The surface covered by the binder ran across a helix, a neighboring strand and the N-terminal segment of the target, an HTH arsR-type domain-containing protein from Pseudomonadota. The binder was a nanobody, numbered here sequentially along its chain, as is the target. All structures and outcomes below were computed from predicted interfaces, and none was measured.

Target sequence: MIDVDLAHKALAHPFRRIVLRWLKAPDTLLANAARLRSQHGVPLSSIAARSGLSQSTVSAHIAVLCEAGLIVATQVGQWRFVARDDSGIAAFVAQVVSDL

Starting nanobody: QVQLQESGGGLVQPGGSLRLSCAASGTTIGDHRTGWYRQAPGKERELVASITSTGFTSYAESVEGRFTISRDNVKNTLYLQMNSLKPEDTAMYYCRDFFWGSWGQGTQVTVSS

The predicted pose of the binder on its target:
């Protein structure tokens, strides 16, 4: 169900692991950024604001995580929200447990 | 501004086939992971199939072996070939770009005798 090689490569970068951790507690990001609340996760701009990285740099990391199936993006109006892909993360964890 | 338009749904008997299309504009279909979701009445949307920018495909267990996701980068279109359709495949089908987070409006598939 998931490309395990892409998932391992996506998780090899510390910032992408930090992003996944932040997305476990999205209200923390929204409160710090004073941004729109959404069931679809947090705006990409909130991740950029908290990290201090440019939006283009954060967008590149988000693309890697989306390709790996570990997060999903949702367009709501003019905002792009990102959230954990729980089924993708669970599939990866199950494969790791099975193989290691 | 990414726009996705699904088509090809309809009413079909059990065992039948349909091919869904998703025409994209504002993005190149092969640049990002894209996929198909479905939502049956009273249920959550579920991922049915996806294809990465490099062509890696994955399927929900309930459709594996019966459905095939593909794309045509020249036509900028994502496809879902659905064979051996069952009543439980009845749902609204949506295409999605996972990076831009865009959805189409959906196309209804109804499998009924």
């Amino acid at each position: 169900m998931i490309d395990v090689d892409l998932a391992h490569k996506a998780l090899a970068h510390p910032f992408r692991r930090i992003v996944l951790r932040w997305l476990k507690a999205p209200d923390t990001l929204l409160a710090n950024a004073a941004r729109l609340r959404s069931q679809h996760g947090v705006p990409l701009s909130s991740i950029a604001a908290r990290s201090g990285l440019s939006q283009s740099t954060v967008s590149a990391h988000i693309a890697v995580l989306c390709e790996a199936g570990l997060i999903v993006a949702t367009q709501v109006g003019q905002w792009r929200f990102v959230a954990r892909d729980d089924s993708g993360i669970a599939a990866f964890v199950a494969q790791v447990v099975s193989d290691l | 501004q990414v726009q996705l338009q699904e088509s090809g749904g309809g009413l079909v008997q059990p065992g039948g086939s349909l091919r869904l299309s998703c025409a994209a504009s504002g993005t190149t279909i092969g640049d990002h992971r894209t996929g198909w979701y479905r939502q049956a009445p009273g249920k959550e949307r579920e991922l049915v199939a996806s294809i990465t920018s490099t062509g890696f495909t994955s399927y929900a267990e309930s459709v594996e072996g019966r459905f095939t996701i593909s794309r045509d980068n020249v036509k900028n279109t994502l496809y879902l070939q659905m064979n051996s359709l069952k009543p439980e495949d009845t749902a609204m089908y949506y295409c999605r770009d996972f990076f831009w987070g865009s959805w189409g409006q959906g196309t209804q598939v109804t499998v009924s005798s």

At the start, the binder's CDR1 and CDR2 met the target's E67, CDR2 also reached M1, I2 and D3, and CDR3 lay along the strand from V72 to Q75. Each trial altered the template, meaning the best design up to that point.

Trial 1 combined S to K at position 53 in CDR2 with F to Y at position 98 in CDR3, and predicted binding improved. K53 kept the backbone hydrogen bond to the target's E67 but lost the other bond serine had made there. Y98, like phenylalanine, rested on the target's V72 and paired backbone to backbone with A73. Neither substitution could be credited alone, and both entered the template.

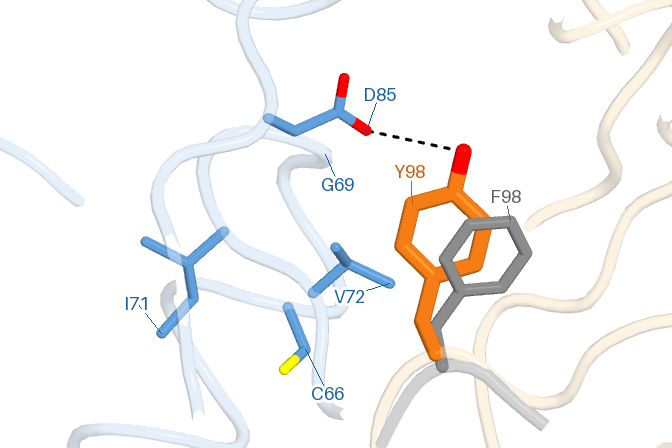
F to Y at position 98, with the old side chain in gray, the new in orange, and target residues C66, G69, I71, V72 and D85 in blue. These views use one predicted model apiece and draw its polar contacts as dashes; the text follows the consensus of the predictions, so the two can differ.

In trial 2, R to G at position 96 in CDR3 seemed to disfavor complex formation in the model. Arginine had lain against the target's V72 and hydrogen-bonded to T74 and the A73 backbone. Glycine, with no side chain to reach the strand, made no lasting contact. The template kept R96.

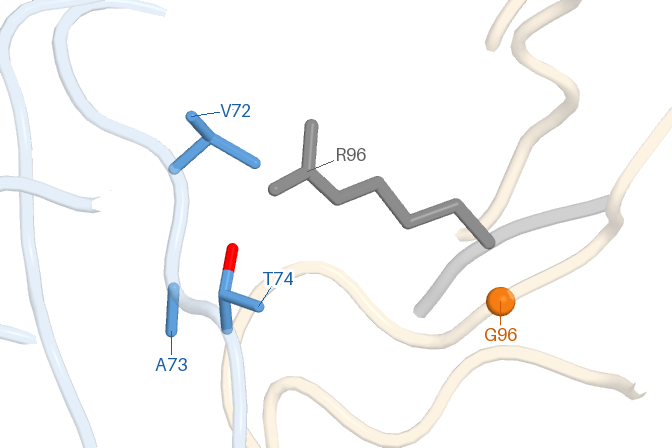
R to G at position 96, beside the target's V72, A73 and T74.

Trial 3, F to N at position 99 in CDR3, gave a predicted affinity gain. Phenylalanine had pressed against the target's I62, A63 and R80, whereas asparagine touched C66 and hydrogen-bonded to R80. The binder's framework also engaged, Y37 with the target's D85 and L47 with S87. A small amide probably suited the arginine better than a ring did, and N99 was carried forward.

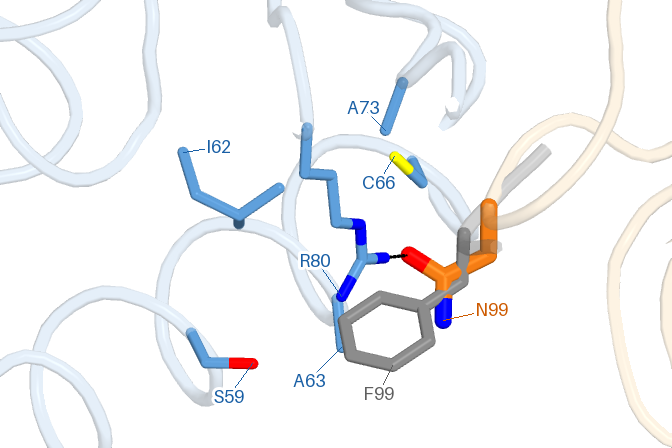
F to N at position 99, among the target's I62, A63, C66 and R80.

In trial 4, T to S at position 52 in CDR2 was predicted to make the binder stick less tightly. Threonine had leaned on the target's L6, while serine only grazed E67. The missing methyl group had probably supplied that hydrophobic contact, so T52 stayed.

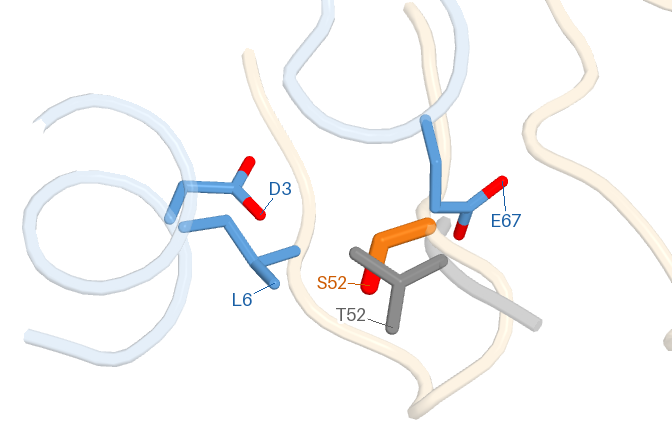
T to S at position 52, near the target's D3, L6 and E67.

Trial 5 paired S to E at position 58 in CDR2 with N to W at position 99, and predicted binding was severely impaired. No reliable pose emerged to show new contacts. Glutamate might have been repelled by the target's D3, which serine had skimmed, or tryptophan might have been too bulky beside R80. Both were dropped.

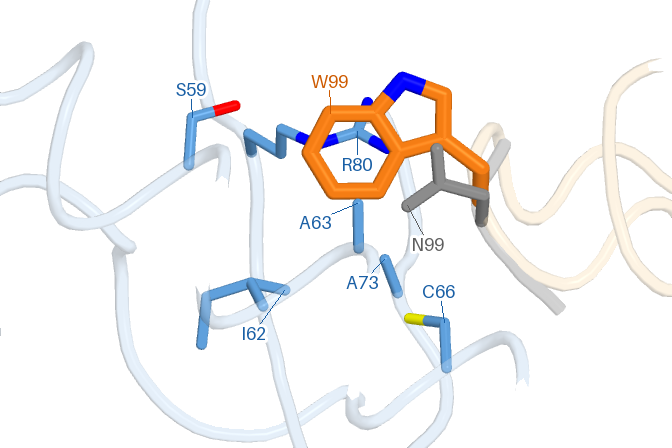
N to W at position 99, among the target's I62, A63, C66 and R80.

In trial 6, K to L at position 53 with Y to M at position 59, both in CDR2, seemed to strongly disfavor the modelled complex. Lysine had lain against the target's acidic E67, and tyrosine had brushed M1 and I2. The new pose was too uncertain to assign a cause, and the template was unchanged.

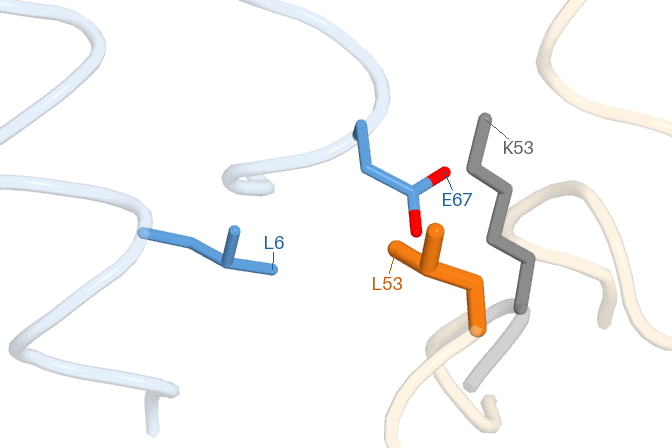
K to L at position 53, near the target's L6 and E67.

Trial 7, G to N at position 101 in CDR3, brought a large predicted affinity loss, with no dependable placement of the binder. Glycine had only skirted the target's A73, T74 and Q75, so its contacts explained little. The loop may have needed its small size or backbone freedom, and G101 was retained.

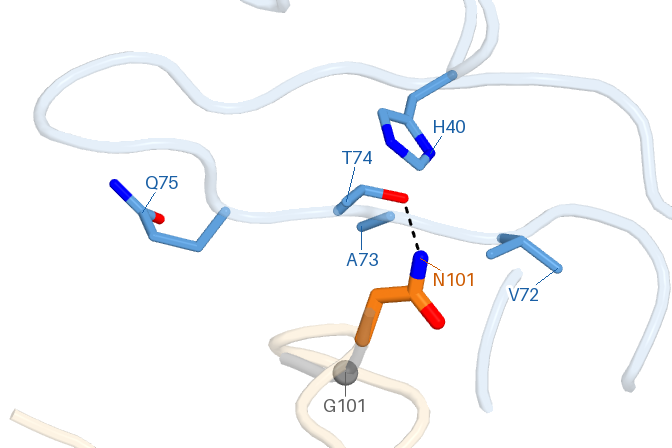
G to N at position 101, beside the target's A73, T74 and Q75.

In trial 8, R to A at position 96 with N to V at position 99 was expected to make the binder stick far less tightly. The model could not settle on a pose. Neither new side chain could form the hydrogen bonds the originals had made to the target's A73, T74 and R80, a plausible reason for the decline. Neither was kept.

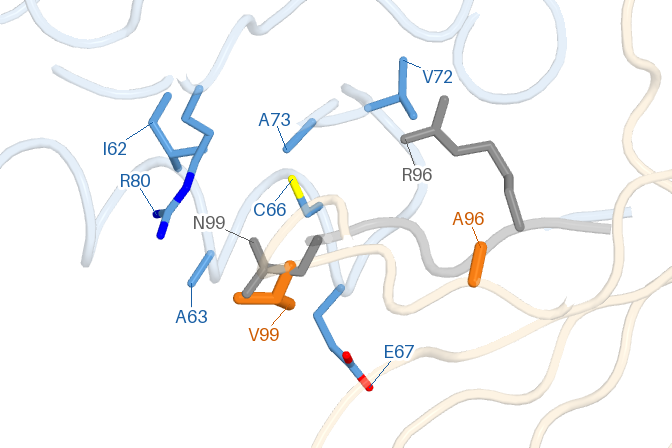
R to A at position 96 and N to V at position 99, with the target's C66, V72, A73 and R80.

Under trial 9, Y to F at position 98, predicted binding was greatly impaired. In this template, tyrosine had nestled against the target's C66, G69 and V72 and hydrogen-bonded to D85. Phenylalanine kept only V72 and the backbone pairing with A73, and the binder's Y37 also let go of D85. This reversal isolated the hydroxyl group, which apparently helped seat the binder, so Y98 remained.

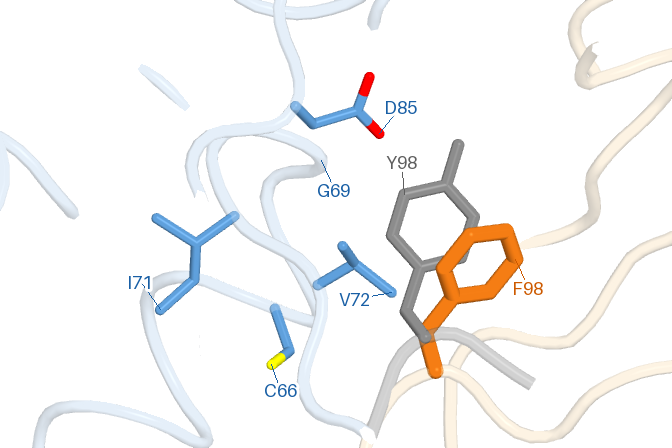
Y to F at position 98, near the target's C66, G69, V72 and D85.

In trial 10, Y to L at position 98 appeared to weigh heavily against the predicted complex. Leucine preserved only the backbone pairing with the target's A73, and the pose shifted, bringing the binder's W100 onto the target's L44 and I62. A shorter, branched side chain apparently could not fill the ring's place, and it was rejected.

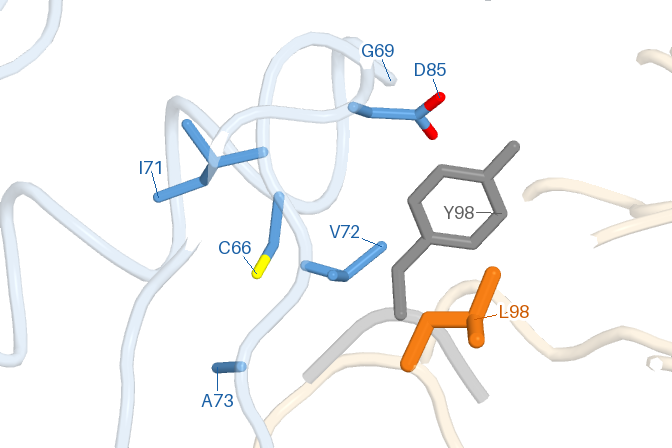
Y to L at position 98, near the target's C66, V72, A73 and D85.

Trial 11, Y to M at position 98, produced a steep loss of predicted affinity. Again only the pairing with the target's A73 survived at this position, and a new salt bridge from the binder's R33 to the target's D85 did not compensate. Hydrophobic bulk alone seemed insufficient, and tyrosine stayed.

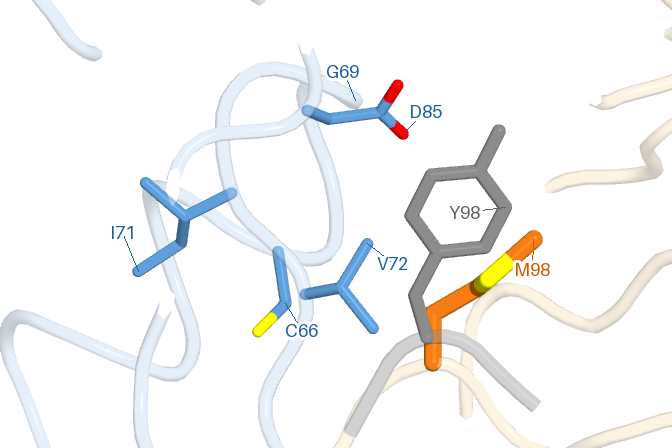
Y to M at position 98, near the target's C66, G69, V72 and D85.

In trial 12, F to S at position 56 in CDR2 was predicted to make the binder stick more tightly. The ring had rested on the target's D3, whereas serine hydrogen-bonded to it, probably a better match for a carboxylate. The binder's S58 and Y59 also gained hydrogen bonds to the backbone of the target's D3 and M1, respectively. S56 joined the template.

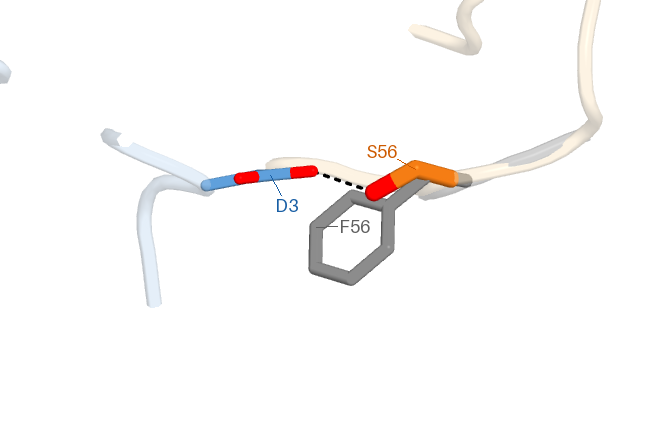
F to S at position 56, beside the target's D3.

With trial 13, S to L at position 58, computed binding was impaired. Serine had touched the target's I2 and bonded to the D3 backbone, while leucine merely brushed A91. The binder's Y59 also lost its pairing with the target's M1, suggesting that a small hydroxyl side chain helped hold the N-terminal segment close. S58 was kept.

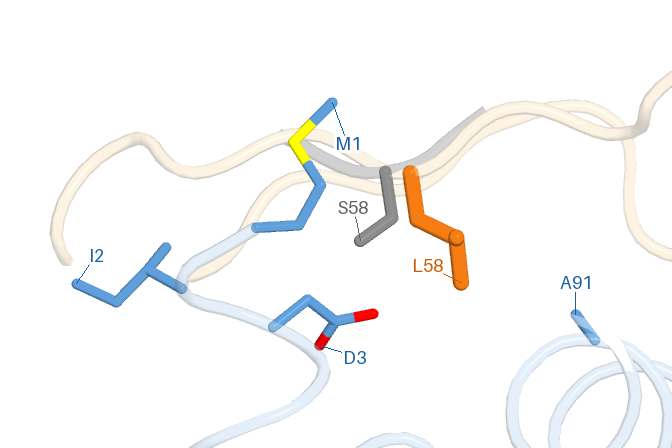
S to L at position 58, with the target's M1, I2, D3 and A91.

In trial 14, N to F at position 99 seemed to work strongly against complex formation in the model. The ring returned to the target's I62, A63 and R80, but the hydrogen bonds to R80 vanished, along with framework bonds to the target's D85 and S87. This mirrored trial 3, and N99 remained.

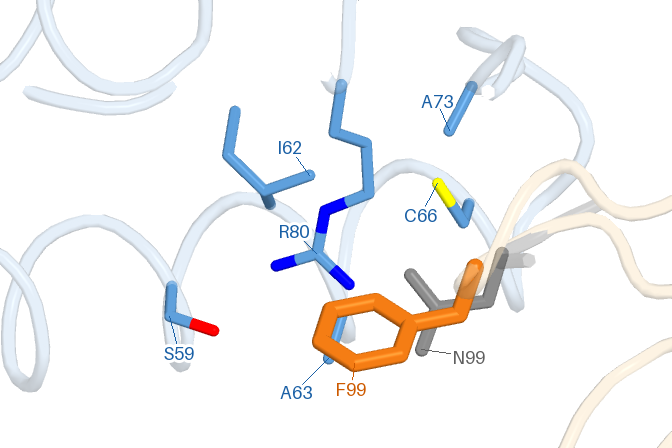
N to F at position 99, among the target's I62, A63, C66 and R80.

Trial 15, R to V at position 96, resulted in a large predicted affinity loss. Valine hardly reached the target's V72 and made no hydrogen bond to A73 or T74. The binder's W103 picked up the target's H40 and T74, without making up the difference. Arginine's length and hydrogen-bond donors again seemed necessary, and it stayed.

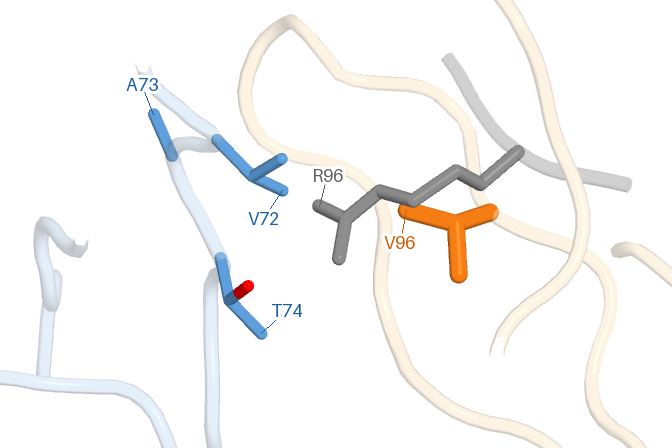
R to V at position 96, beside the target's V72, A73 and T74.

In trial 16, S to L at position 58 with N to F at position 99 was expected to make the binder stick much less tightly. No trustworthy pose was found. Each substitution had separately removed hydrogen bonds, to the target's D3 and R80 respectively, and those losses may have compounded. The pair was discarded.

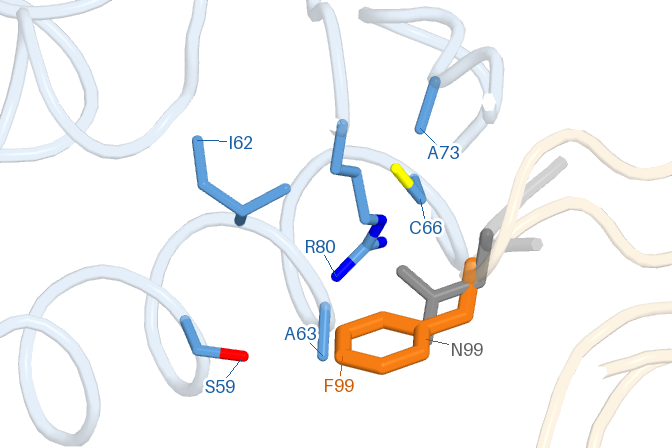
N to F at position 99, shown with the target's I62, A63, C66 and R80.

The best design overall came from trial 12 and carried K53, S56, Y98 and N99. It had a confidently modelled interface and was predicted to bind far better than the start.

Final nanobody: QVQLQESGGGLVQPGGSLRLSCAASGTTIGDHRTGWYRQAPGKERELVASITKTGSTSYAESVEGRFTISRDNVKNTLYLQMNSLKPEDTAMYYCRDYNWGSWGQGTQVTVSS

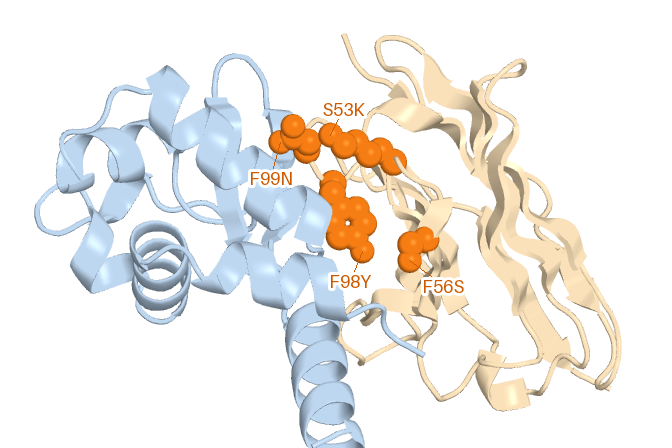
The whole final complex, with the target pale blue, the binder pale orange and the side chains that differ from the start as orange spheres.

For this target, the predictions favored an interface anchored by CDR3. They called for a long hydrogen-bond donor, arginine, at binder position 96 to reach the target's A73 and T74, tyrosine at 98 over C66, G69 and V72, and a small amide at 99 facing R80, with glycine retained at 101. Tyrosine's own bond to the target's D85 was not evident in the final model, although the binder's Y37 held that residue.

In CDR2, the predictions favored threonine at 52 against the target's L6, and serines at 56 and 58 to bond with D3. The binder's R33 and K53 met the target's E67, though lysine's own contribution was never isolated. The changes to avoid were shortening R96, replacing Y98 with a purely hydrophobic residue, and putting bulky nonpolar groups at 56, 58 or 99, where small polar side chains were predicted to serve better.